User: What surface does this 74-residue minibinder cover on its target, a GrxB-family glutaredoxin from Gammaproteobacteria?

Target: MFTLYQYLHCPFCVRADMVANYTGVPHKKVLLLNDDDETCHKLIGKKMVPILQPDDGTAMGESLDIVDKILSLAPADKQLQPAQQAEKVTTVLSKYSSDMNGLLFPRNILIDQPEFATAGARDYFQAKKEKVIAMTFTEAMSKTEHYIGRINDMLSKLPLLKASASLGMDDVLIFPFLRNLTMVKGLEWPQPVKQYVDDIAALTDIHLYWQQAV

Starting binder: MEITWLQAEMEFRRLRRKLEEEGRLSPEEEELLGALDFFFRSVEDDLFEVGFGSNFGLVDLDEVRERYRRYRRR

Predicted structure:
Amino acid sequence: MFTLYQYLHCPFCVRADMVANYTGVPHKKVLLLNDDDETCHKLIGKKMVPILQPDDGTAMGESLDIVDKILSLAPADKQLQPAQQAEKVTTVLSKYSSDMNGLLFPRNILIDQPEFATAGARDYFQAKKEKVIAMTFTEAMSKTEHYIGRINDMLSKLPLLKASASLGMDDVLIFPFLRNLTMVKGLEWPQPVKQYVDDIAALTDIHLYWQQAV
Amino acid sequence: MEITWLQAEMEFRRLRRKLEEEGRLSPEEEELLGALDFFFRSVEDDLFEVGFGSNFGLVDLDEVRERYRRYRRR
Repeated sequence: MFTLYQYLHCPFCVRADMVANYTGVPHKKVLLLNDDDETCHKLIGKKMVPILQPDDGTAMGESLDIVDKILSLAPADKQLQPAQQAEKVTTVLSKYSSDMNGLLFPRNILIDQPEFATAGARDYFQAKKEKVIAMTFTEAMSKTEHYIGRINDMLSKLPLLKASASLGMDDVLIFPFLRNLTMVKGLEWPQPVKQYVDDIAALTDIHLYWQQAV
Repeated sequence: MEITWLQAEMEFRRLRRKLEEEGRLSPEEEELLGALDFFFRSVEDDLFEVGFGSNFGLVDLDEVRERYRRYRRR
């Protein structure tokens, strides 16, 4: 038994969450407010999520280390297939990161999410992320059509992605970033990519934002 | 030198594992570990004043090292 401290929107948290769900390793989930620095510092000495804390052990951070920890507790038939495409796909994604941030950061606080339940948490996130994108969220929203065009181009360049009943490290490294794009209304998803996202979400019990998209 | 976010993550994990297993790093490895820790913490806003531009994009290691050296001198 362990506790997983997380945000709903964070792709690194999704890495841990999807593996915990897929493997069925017993755990509790705690959703933190985005401005809850104190809990993170008490657990791991810095402000970062996800955090895994065993019931009778030392808390740990770093999403891929957490994935490895969960897998060490998982049944033999719930181990992950090795990564094969992740570096190629993440190279494509990395070239569009500022376009993705321009779409996602403003939308994160417009969607009803536990980590943004208070004005303080929303203001904290907005102040920090506006510096990252070097513009206001209002300005970023005004650029929505530009960013959509860029992300449509990115989606069209992805290699073929196929979900399997056996989750792989490719999925852990790729799905969380594509999943976040489901909060953006108006993207032109290639059918295979949309199918991939829907299939991995179903396999891993991860929420998709399709019905909340803005 | 530009690398992907994933490559930066893998190097950070490698260095941390090496330190845990061998108990030491070379001076160059210690600096790189510190710079990568600084980078990831800056993206998650623990060291927000640095203002790196992306949380999963391309990573300019020379810029990361330069900003880390400046931060640690202050």

Advisor: It covers several helices and nearby loops, where charged side chains mix with hydrophobic patches. All structures and changes in binding here come from computation rather than experiment.

User: The starting binder is our baseline. Its Leu6 rests against target Ala86 and Leu173. What does L6I do?

Advisor: Computed binding goes down. Ile6, in the first helix, meets target Thr90 and Leu173; its branch near the backbone may fit less comfortably.

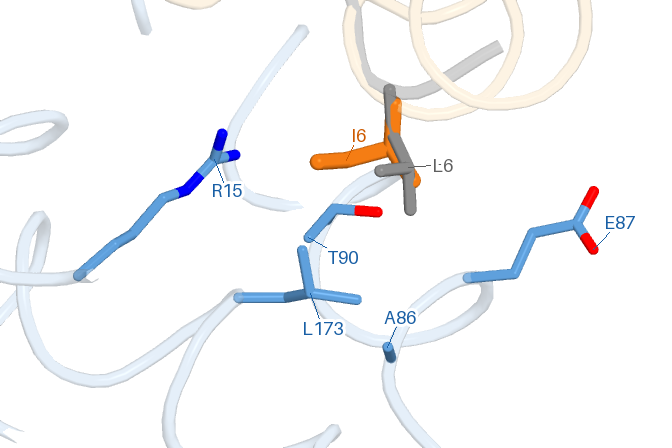
L6I near target Ala86, Thr90 and Leu173, with the old side chain gray, the new orange and target residues blue. These views use one predicted model apiece and draw its polar contacts as dashes; only those that persist from model to model count as bonds in the text.

User: And N55S? This loop asparagine only grazes target Phe12, Asn101 and Lys129.

Advisor: It ranks about the same. Ser55 has no lasting contact, but there is probably little to lose.

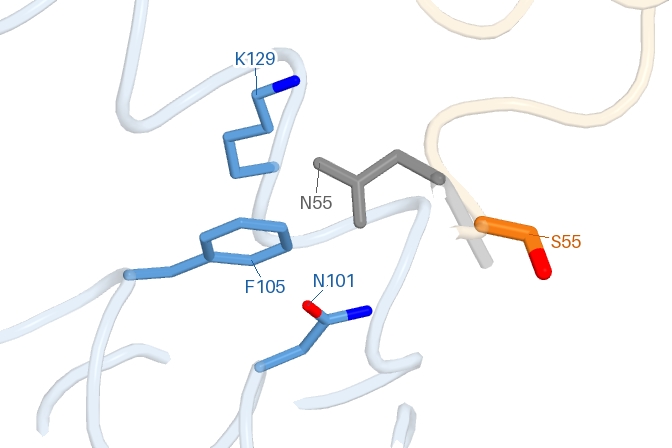
N55S beside target Asn101, Phe105 and Lys129.

User: What about E9Q+D46K? Glu9 forms a salt bridge with target Arg15, and loop residue Asp46 hydrogen-bonds to target His41.

Advisor: The pair is expected to reduce affinity sharply. The binder cannot be placed reliably, so new contacts are unknown. Losing either negative charge could be responsible.

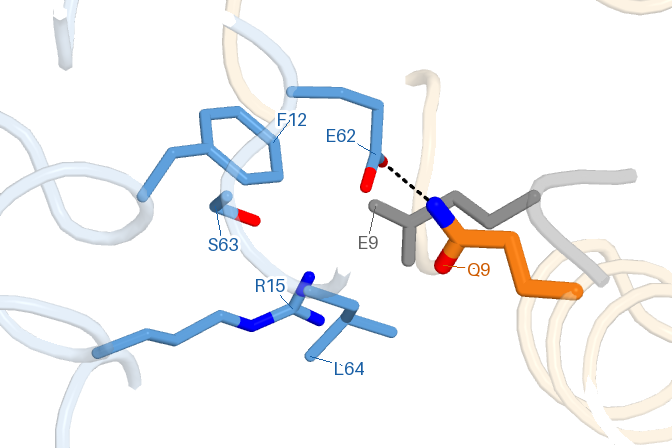
E9Q near target Arg15 and Glu62.

User: In D45E+F56I, Asp45 touches target Lys128, while Phe56 lies against target Ser97, Met100 and Phe177. What happens?

Advisor: Computed binding holds steady. Glu45 brushes target lysines, and Ile56 keeps the phenylalanine's contacts, including a backbone hydrogen bond to target Ser94. Retaining an acid and a hydrophobe may suffice.

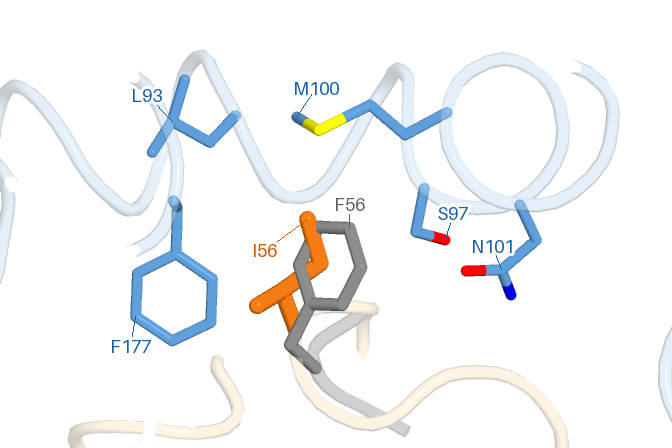
F56I among target Ser97, Met100 and Phe177.

User: How does D46Y fare, replacing the partner of target His41?

Advisor: It ranks far worse, with no dependable placement. This single swap suggests the loop needs aspartate's charge or small size.

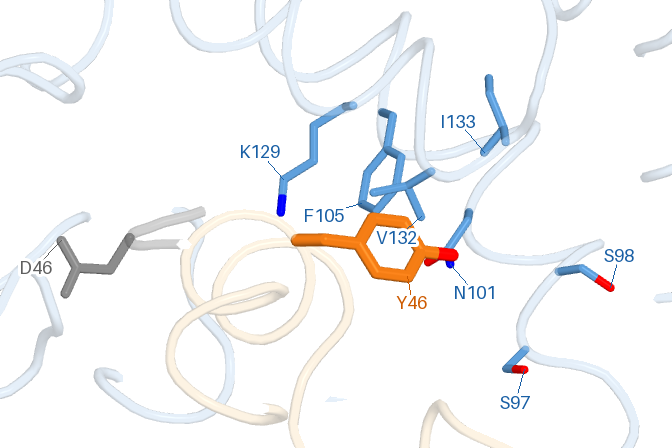
D46Y overlaid on the earlier pose, near target Phe105, Lys129 and Val132.

User: Binder Trp5 leans on target Phe12, and Asp45 on target Lys128. What comes of W5I+D45L?

Advisor: Computed binding goes down steeply. Ile5 has no stable contact, while Leu45 makes a backbone hydrogen bond to target Tyr124. Lost aromatic packing is plausible as a cause, but this step cannot separate the swaps.

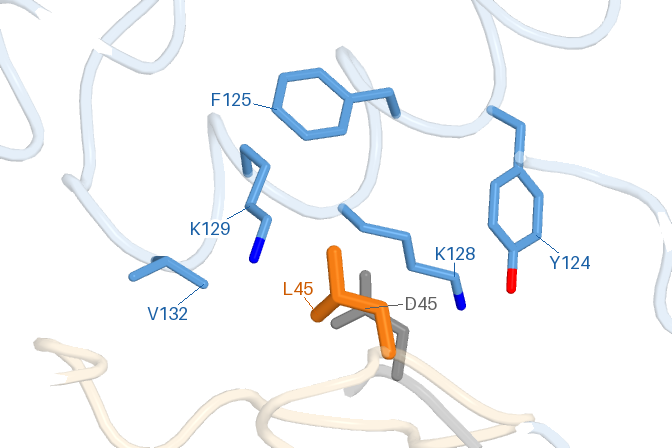
D45L beside target Tyr124 and Lys128.

User: And S54I, where the loop serine skims target Ser97, Asn101 and Val132?

Advisor: Expected affinity is essentially unchanged. Ile54 only grazes target Val132, probably burying too little to matter.

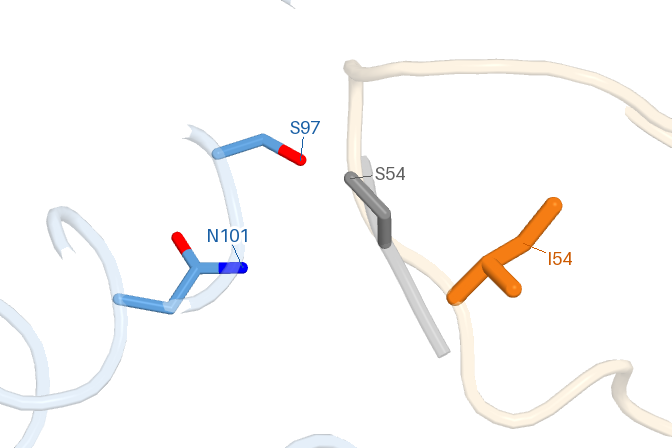
S54I near target Ser97 and Asn101.

User: Binder Gly57 lightly touches target Ser94 and Ser97. What does G57A do?

Advisor: The ranking hardly moves. Ala57 keeps those faint contacts, so the loop seems to have room for a methyl group.

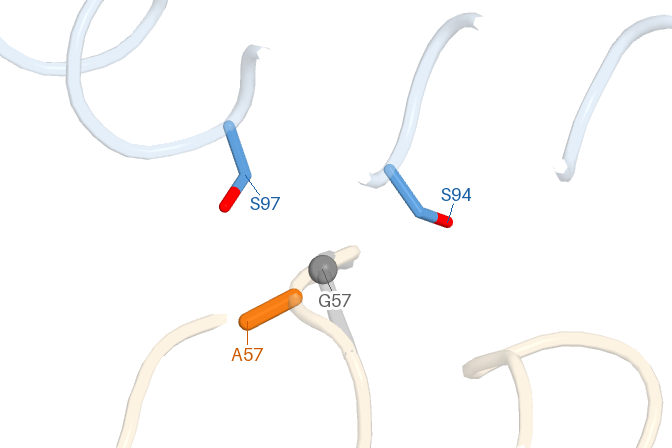
G57A beside target Ser94 and Ser97.

User: What about E9L+F52M? Glu9 pairs with target Arg15, while loop residue Phe52 has no regular partner.

Advisor: This step ranks far worse. Leu9 touches target Glu62, Met52 remains unengaged, and the binder shifts, parting Trp5 from target Phe12. The missing salt bridge is the likelier cause, though it is not isolated.

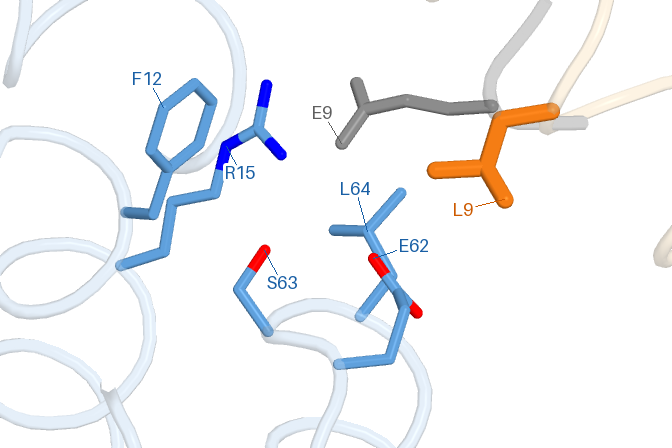
E9L near target Phe12, Arg15 and Glu62.

User: And F52Y alone, at that unengaged position?

Advisor: Computed binding stays level. Tyr52 also finds no steady partner, suggesting this position contributes little. The baseline is still the starting binder.

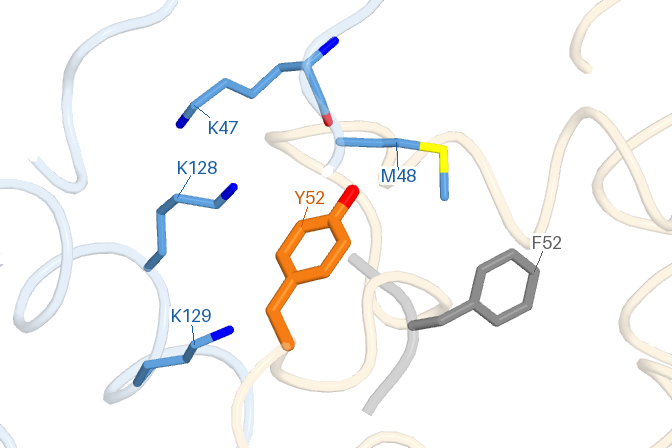
F52Y near target Met48 and Lys128, with the old binder overlaid on the new pose.

User: How about E44F+N55P? Loop residue Glu44 touches target Met48, and Asn55 grazes target Phe12, Asn101 and Lys129.

Advisor: The pair is expected to enhance affinity and becomes the baseline. Phe44 contacts target Phe12 and Met48, while Pro55 meets target Phe105. A ring probably suits that nonpolar patch better than an acid, and proline may stiffen the loop, but neither swap can be credited alone.

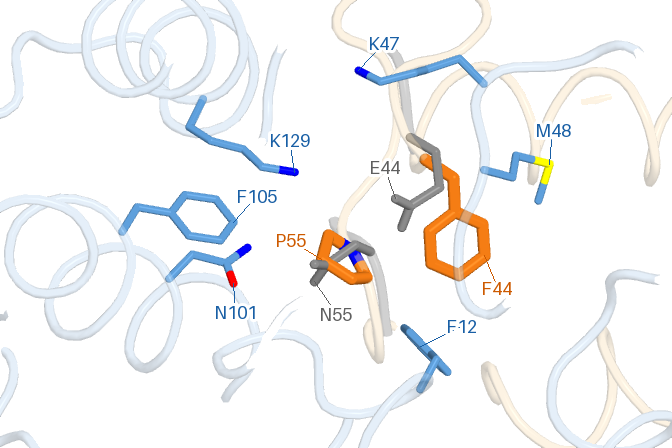
E44F+N55P with target Phe12, Met48 and Phe105.

User: Binder Phe56 now nestles against target Leu93, Met100 and Phe177. What follows from F56S?

Advisor: It ranks worse. Ser56 retains only target Phe177, and Pro55 loses target Phe105. Since isoleucine is tolerated in an earlier pair, hydrophobic bulk seems more important here than a ring.

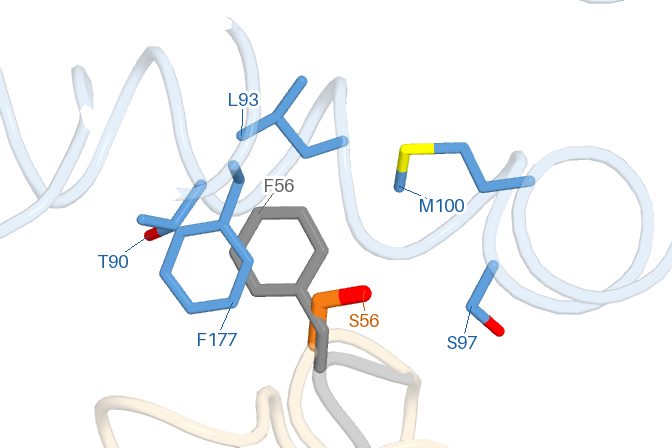
F56S among target Leu93, Met100 and Phe177.

User: And R41E? Arg41, in the binder's second helix, just brushes target Met48.

Advisor: Computed binding goes down. Glu41 touches target Lys46 without forming a salt bridge. Binder Arg16 and Pro55 lose target Glu62 and Phe105 respectively, so the cost may be indirect.

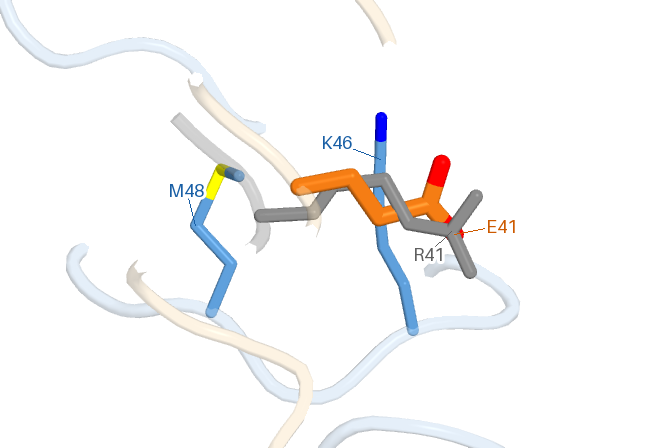
R41E near target Lys46 and Met48.

User: What does W5Y do, where tryptophan rests on target Phe12?

Advisor: Computed binding goes up, and the swap joins the baseline. Tyr5 keeps that contact. Binder Phe44 and Val50 gain backbone hydrogen bonds to target Lys128, although a salt bridge to target Lys46 and a hydrogen bond to target Ser94 disappear. The smaller ring may let the loop settle differently.

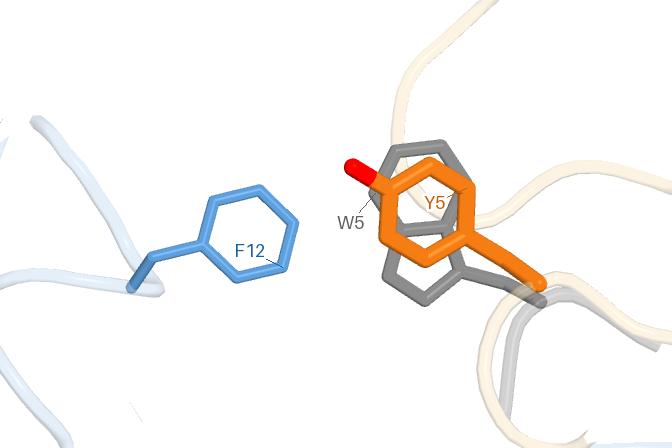
W5Y beside target Phe12.

User: With Tyr5 in place, Arg41 still skims target Met48. How does R41E fare here?

Advisor: It is expected to reduce affinity greatly. Glu41 again meets target Lys46. Despite gains elsewhere, binder Ser42, Asp45 and Asp46 lose contacts with target Lys128, Tyr124 and Lys46 respectively. Reversing the charge may unsettle the neighboring acidic loop.

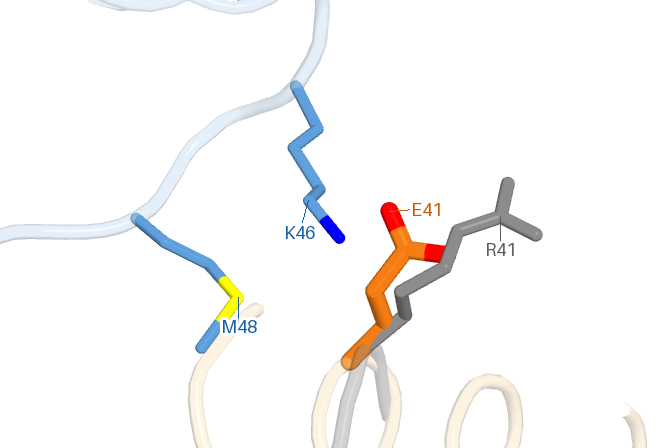
R41E with target Lys46 and Met48.

User: Which design ranks best overall?

Advisor: The one carrying W5Y+E44F+N55P, which ranks far better than the start and has a confidently predicted interface.

Its sequence: MEITYLQAEMEFRRLRRKLEEEGRLSPEEEELLGALDFFFRSVFDDLFEVGFGSPFGLVDLDEVRERYRRYRRR

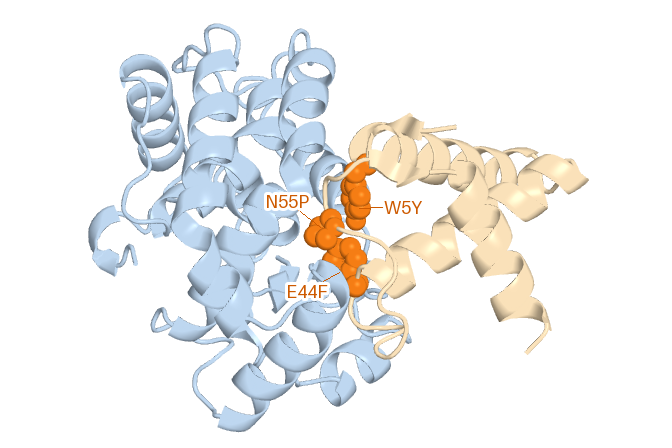
The whole complex, with the target pale blue, the binder pale orange and the W5Y+E44F+N55P side chains as orange spheres.

User: What does this target want from a binder?

Advisor: The predictions favor nonpolar packing around target Phe12: an aromatic at binder position 5, preferably tyrosine, with Phe44 and Pro55 as a pair. They also favor leucine over isoleucine at position 6, against target Leu173, and a bulky hydrophobe at 56, against target Phe177.

Complementary charges surround this packing in the model. Binder Glu9 pairs with target Arg15, while binder Arg13, Arg16 and Arg17, none of them varied, engage the acidic patch of target Asp65 and Asp68. The binder's loop holds target Lys47 through Asp45 and Asp46, and target Lys128 through its backbone.

The swaps tried at binder positions 54 and 57, like F52Y, make little difference. The predictions argue against glutamate at 41, tyrosine at 46 and serine at 56 and, on the evidence of paired swaps only, against removing the acid at 9 or the ring at 5.